The target is a Bacteroidota protein annotated as containing a C-terminal domain like that of the transcriptional regulator PF0864. The site of interest is a patch of beta strands with a neighboring helix and loops, and the binder is a 125-residue nanobody.

Target sequence: MPIKSYLAHAVTGKKEELKNALLRLPQCEVVLAENQDIIALVTDTVNEDEEDLLKEKIETIPSLKLLSLVSGFQTPQN

Starting nanobody: EVQLVESGGGVVQPGGSLRLSCAASGFTSRIRPMYWYRQAAGIERELIASIATLVPPKYVDSVKGRFTISRDNSENTMYLQMNSLRAEDTGLYYCAKSKSNEVSPEFVPPELDYWGQGTLVTVSS

Co-folded model of the target and the binder:
Amino acid sequence: MPIKSYLAHAVTGKKEELKNALLRLPQCEVVLAENQDIIALVTDTVNEDEEDLLKEKIETIPSLKLLSLVSGFQTPQN
Amino acid sequence: EVQLVESGGGVVQPGGSLRLSCAASGFTSRIRPMYWYRQAAGIERELIASIATLVPPKYVDSVKGRFTISRDNSENTMYLQMNSLRAEDTGLYYCAKSKSNEVSPEFVPPELDYWGQGTLVTVSS
């Protein structure tokens, strides 16, 4: 079950809109970074096919400028 | 159907230890933030610990260094290791989870949608 971390770069001035769009996705955990227009997110999906579909859905968000993969991992801790 | 079930409460002497468990079922995501609350008799529930994937665990000052929150996402279970217990730690301990997956970098009580029934911890001489 893939768990992946991304940095989601918002279109200038649209960080809040991007945050709200990501929060509507149940497979995403969202943290606002201190940087101006960057949101950190983690995705948790049942398989790679569902991860790919989720990534495609995220990439259609109008307030998103760029989605950068940071890491992919399984179950991070006890 | 979403369900949270706490266990591991009991009676312990001051200075003792307990490990609480919270089994979560019916959730579609394991990465949503989870929380421990406690409630002493006659007062409101108090947020004591939080855990999420992207940020370090956080604690209320009164339990820092004594309590450790952890989570096993593969079994959808959260734990609270409680060491050096004091009489003021007596109360009902609840696990909780939000519908929102937003994680605050600060330790502030979120709006929570799901609660367990609670497990009683009694610290008594």

All structures and binding effects here come from computer models of the interface and have not been measured. Residues are numbered sequentially along each chain, without an antibody numbering scheme. At each step a script edits the working design, the best nanobody so far, in its binding loops CDR1, CDR2 and CDR3.

The starting nanobody has no reliable pose, so its contacts are unknown. Would S29Q in CDR1 and V55L in CDR2 be expected to raise or lower binding? Raise it, most likely, and both edits stay. A pose emerges with Q29 against target Q27 and L55 against target V31. The longer side chains may reach the surface more easily, though either edit could be responsible.

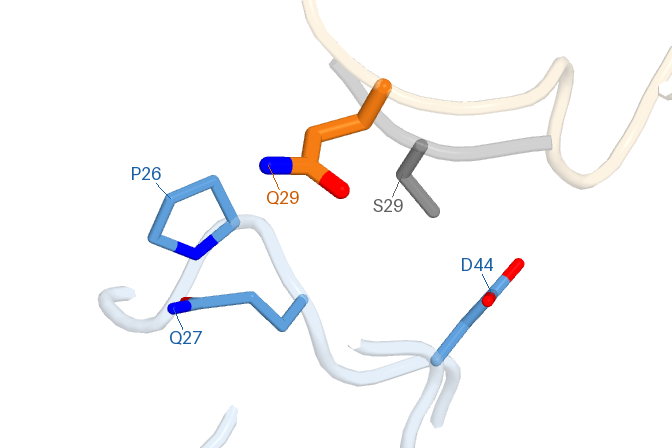
S29Q near target P26, Q27 and D44, with the old side chain in gray, the new one in orange and target residues in blue. Throughout, dashed lines are the polar contacts of just the one model drawn; the text goes by what most predictions agree on, which may be fewer bonds.

Is a variant with V103E and L112E, both in CDR3, expected to keep, gain or lose binding? V103 touches target E29 and V31 and shares a backbone hydrogen bond with target V30, while L112 has no lasting contact. The prediction is a gain, and both edits enter the working design. E103 keeps those contacts despite putting its negative charge near target E29, and E112 stays off the target. Elsewhere, binder R30 hydrogen-bonds to target D44, and binder R32 gains a bond to the backbone of target P26 and a salt bridge to target E29, which loses its hydrogen bonds to CDR2. This rearrangement may outweigh the repulsion.

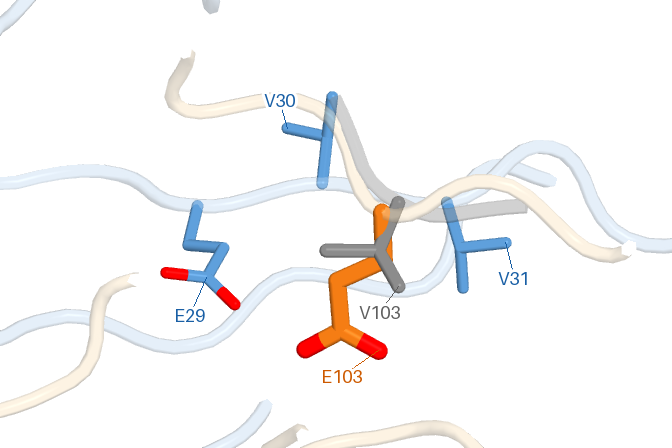
V103E beside target E29, V30 and V31.

What do I31N and T53V do to the strength of the complex? I31 rests against target E29, V42 and D44, and T53 also meets V42. The pair is predicted to weaken it greatly and is dropped. No dependable pose remains, perhaps because polar asparagine is a poor partner for the greasy target V42, though this step cannot separate the edits.

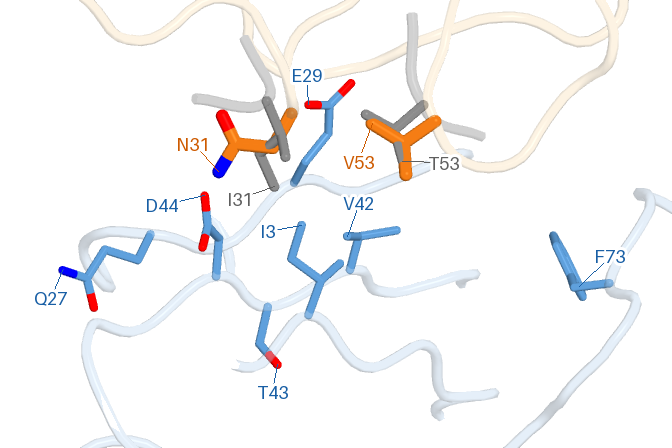
I31N and T53V among target I3, Q27, E29, V42, T43, D44 and F73.

Would I31L alone, changing that same contact with target E29, V42 and D44, raise or lower binding? It is predicted to raise it, and leucine is carried forward. L31 touches target I3, V42 and D44. Binder T53 regains hydrogen bonds to target E29 and binder E102 meets target L23, although binder R32 loses its salt bridge. Leucine branches farther from the backbone than isoleucine, a shape that may fit better between target I3 and V42.

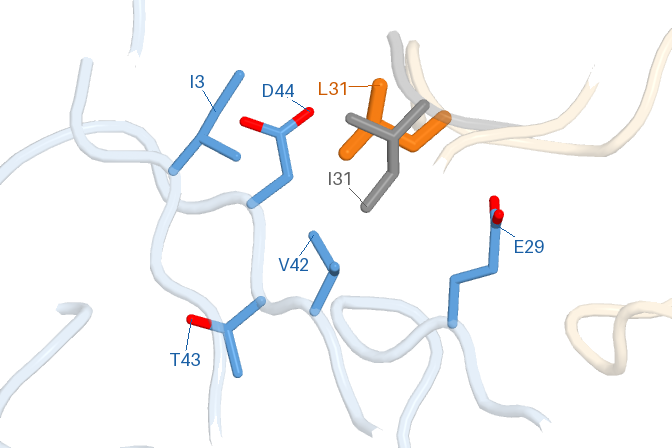
I31L with target I3, E29, V42, T43 and D44.

Binder Q29 now leans on target P26. Should we expect Q29R to keep, gain or lose binding? The models point to a loss, so glutamine stays. Arginine still touches target P26, adds Q27 and hydrogen-bonds to the backbone of D44. These extra contacts do not explain the result.

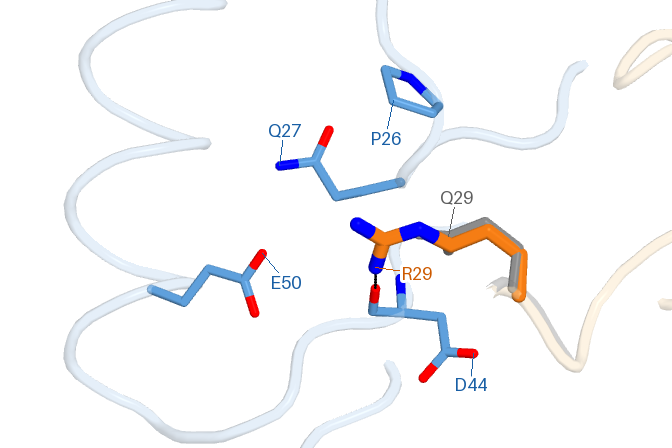
Q29R with target P26, Q27, D44 and E50.

How do T53V and the reversion E103V affect the complex? T53 hydrogen-bonds to target E29 and touches V42, while E103 lies along target V30 and V31, close to the like charge of E29. The computed complex is stronger, and both edits are kept. V53 sits against target E29 and V42, V103 makes backbone hydrogen bonds with target V30 and L32, and binder R32 recovers its salt bridge. Relief of charge repulsion plausibly helps, though neither edit is isolated. Since V53 is acceptable here, I31N becomes the likelier cause of the earlier setback.

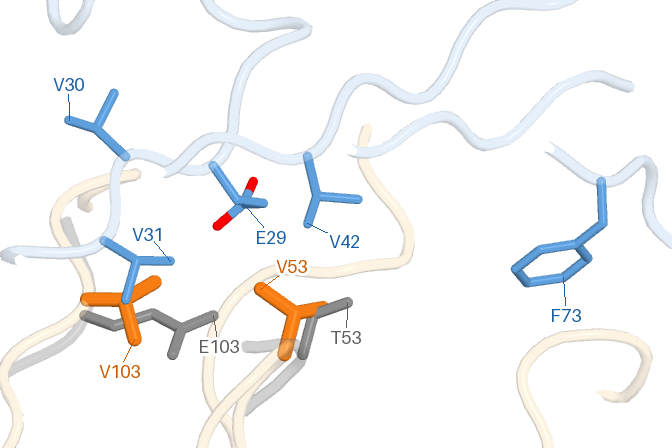
E103V and T53V with target E29, V30, V31, V42 and F73.

Would E102I, replacing a glutamate that lies against target L23, be expected to raise or lower binding? Lower it, most likely, so the working design is unchanged. I102 touches both L23 and L32 on the target, an apparently good hydrophobic match. Glutamate's charge or its ease in water may be worth more than the added packing.

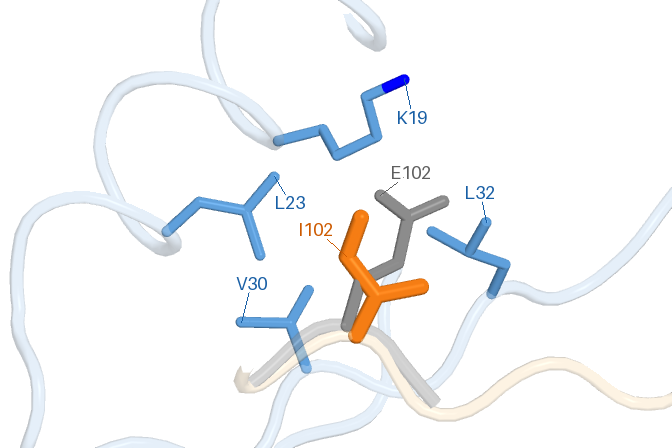
E102I near target K19, L23, V30 and L32.

Is Q29R paired with D113V likely to keep, gain or lose binding? Q29 still touches target P26, and D113 has no regular partner on the target. A loss is predicted, and neither edit is kept. R29 again adds target Q27, V113 stays clear, and binder V103 loses its backbone bond to target L32. This agrees with Q29R alone but leaves the effect of D113V unknown.

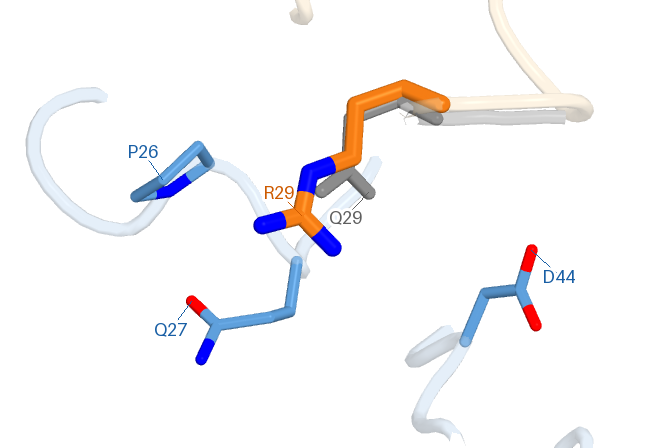
Q29R beside target P26, Q27 and D44.

What do S100T and N101Q do to the complex? S100 only grazes target E29, but N101 hydrogen-bonds to the target backbone at L23, L25, C28 and V30, and nestles against L23 and E29. The predicted weakening is severe, and both are discarded. The variant has no trustworthy pose. Hydrogen bonds to a backbone demand precise geometry, so glutamine's extra carbon may misplace the amide, though S100T could contribute.

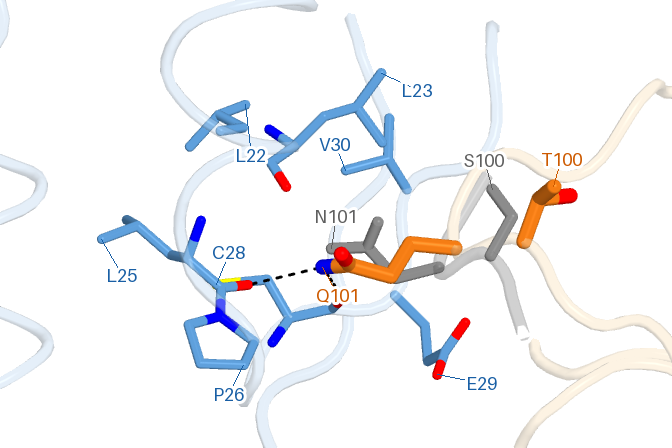
N101Q and S100T with target L22, L23, L25, P26, C28, E29 and V30.

Would Q29S and L55G, trimming the side chains that touch target P26 and V31 respectively, raise or lower binding? They are predicted to lower it sharply and are set aside. The nanobody can no longer be placed with confidence. Together with the first step, this suggests that at least one of these positions needs a side chain with enough reach.

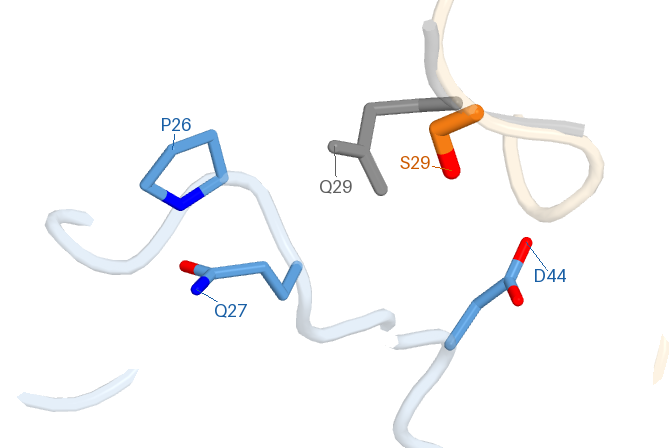
Q29S near target P26, Q27 and D44.

Does a variant with R30T and E102W keep, gain or lose binding? R30 touches target M1 and T75 and forms a salt bridge with D44, while E102 meets target L23. It is expected to lose binding, so the working design stands. T30 hydrogen-bonds to target D44, W102 spreads over target K19, V30, V31 and L32, and binder V103 loses its bond to L32. The broader contact may not repay the loss of that bond and the salt bridge.

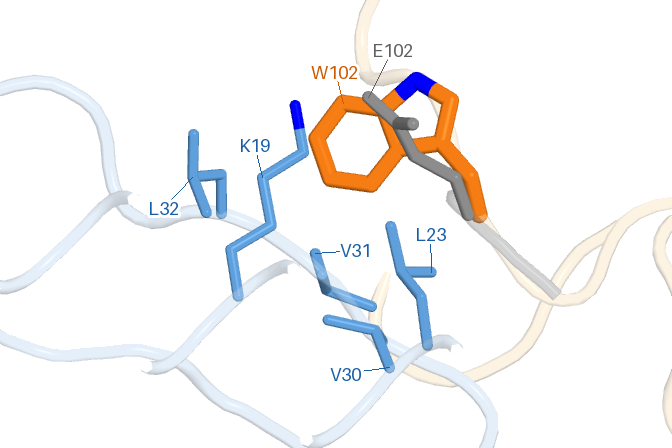
E102W with target K19, L23, V30, V31 and L32.

What happens to the complex with L31P and P105A? L31 lies against target I3, E29 and D44, and P105 just brushes target L32. The modelled complex is much weaker, and the edits are dropped. Neither new residue holds a contact. In the shifted pose, binder R32 and E102 find new salt bridges, but R32 and N101 lose their bonds to the target backbone at P26 and L23 respectively. Proline restricts the backbone and may distort CDR1.

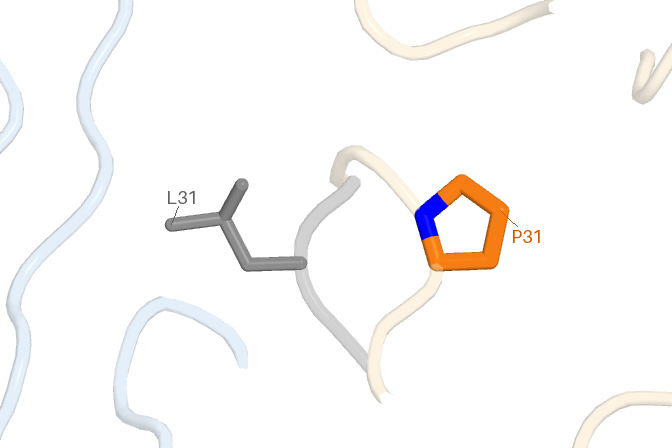
L31P, with the old binder laid onto the new pose.

Would R32S raise or lower binding, given that R32 hydrogen-bonds to the backbone of target P26 and both touches and salt-bridges target E29? The prediction is a steep fall, so arginine stays. No convincing pose is found. Because the edit comes alone, the effect belongs to this position, where serine presumably lacks the reach and charge to serve those partners.

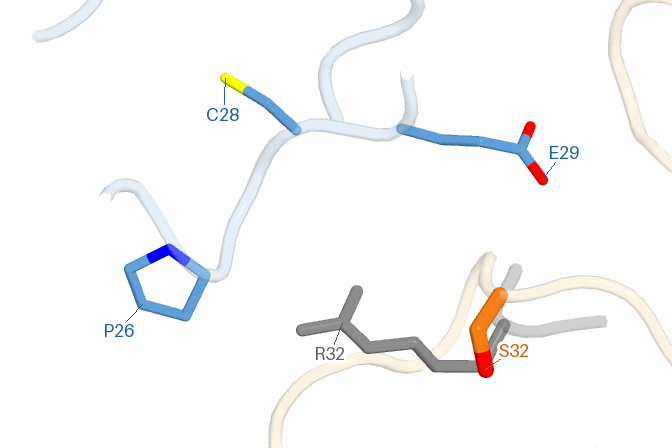
R32S beside target P26, C28 and E29.

Are N101D and P105G expected to keep, gain or lose binding? N101 holds its network of bonds to the target backbone, and P105 skims target L32. A large loss is expected, and neither is adopted. The pose becomes uncertain. Aspartate resembles asparagine in shape, but its charged side chain cannot donate hydrogen bonds to backbone carbonyls. That is a plausible cause, although glycine may also loosen the loop.

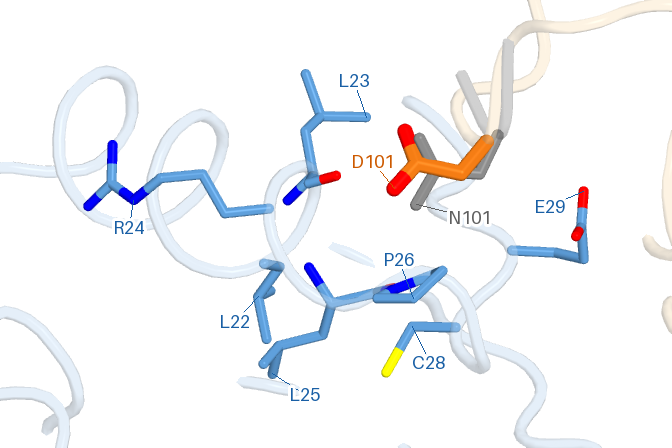
N101D, with the variant laid onto the earlier design's pose, near target L22, L23, R24, L25, P26, C28 and E29.

What do L31I and P105L do to the strength of the complex? They replace the leucine on target I3, E29 and D44 and the proline at the edge of target L32. They are predicted to weaken it markedly, and both are rejected. I31 touches target E29, V42 and D44 but misses I3, L105 meets target V31, and binder V103 loses its bond to target L32. The result fits the earlier preference for leucine at 31, and removing the proline may also unsettle CDR3.

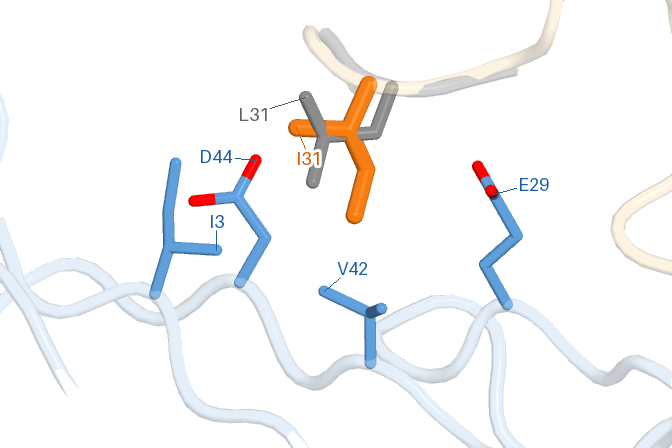
L31I with target I3, E29, V42 and D44.

Would R30L and L31Y be expected to raise or lower binding? R30 pairs with target D44 and touches M1 and T75, while L31 covers target I3, E29 and D44. Lower it greatly, most likely, so the working design holds. There is no reliable pose to inspect, but leucine cannot form the salt bridge, and tyrosine may be too bulky for its spot.

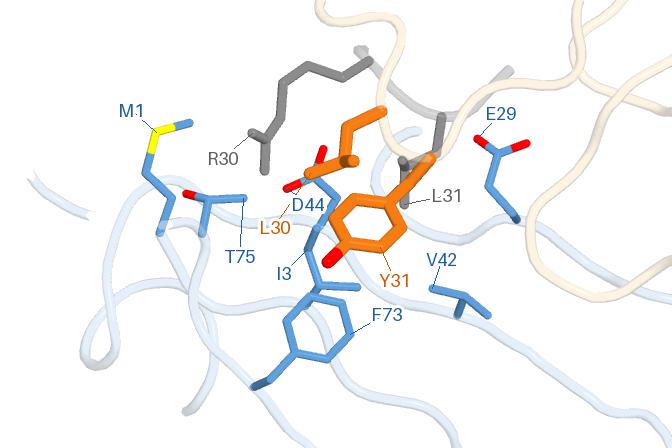
L31Y and R30L, with the variant laid onto the earlier design's pose, among target M1, I3, E29, V42, D44, F73 and T75.

Is a variant with S98G and N101K likely to keep, gain or lose binding? S98 makes no consistent contact, whereas N101 bonds to the target backbone at L23, L25, C28 and V30. The predicted loss is heavy, and the edits are left behind. No clear pose survives. Lysine is probably too long to reproduce asparagine's bonds, though added flexibility from glycine could also matter.

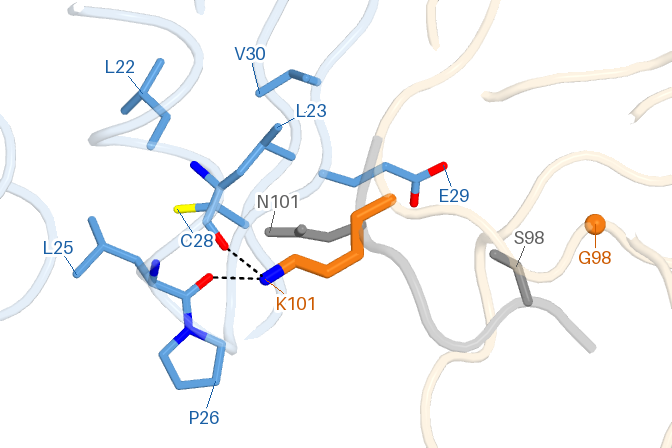
N101K and S98G with target L22, L23, L25, P26, C28, E29 and V30.

The best design overall is the one from the sixth step, carrying S29Q, I31L, T53V, V55L and L112E, with position 103 back at valine. It has a confidently modelled interface and is predicted to bind far better than the start.

Final nanobody: EVQLVESGGGVVQPGGSLRLSCAASGFTQRLRPMYWYRQAAGIERELIASIAVLLPPKYVDSVKGRFTISRDNSENTMYLQMNSLRAEDTGLYYCAKSKSNEVSPEFVPPEEDYWGQGTLVTVSS

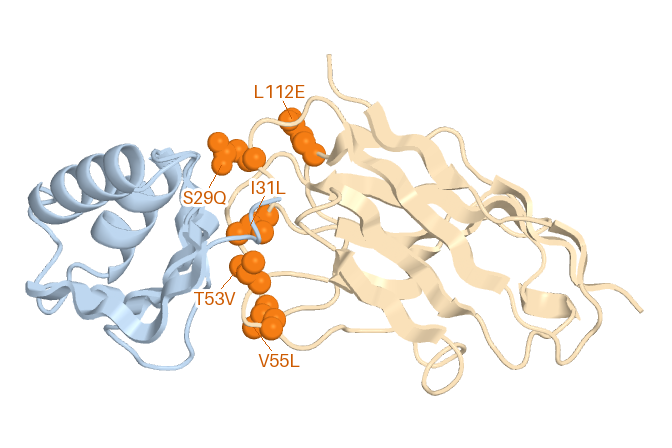
The whole final complex, with the target in pale blue, the binder in pale orange and side chains that differ from the start as orange spheres.

For this target, the predictions favor a binder that grips exposed backbone. In CDR3, that means asparagine at 101 for the target stretch from L23 to V30, and a residue at 103, valine in the best design, whose backbone pairs with target V30 and L32. In CDR1, they favor arginines at 30 and 32 opposite the acidic target D44 and E29, with the clearest evidence for R32. Between them, leucine at 31 does better than isoleucine and reaches target I3. In CDR2, the hydrophobic V53, L54 and L55 cover target V31 and V42.

The predictions argue against shortening binder R32, trimming positions 29 and 55 together, or replacing N101 or P105, although those last two were only changed alongside other edits. They also favor glutamine over arginine at 29 and glutamate over isoleucine at 102, so avoid choosing a side chain simply because it touches more of the target.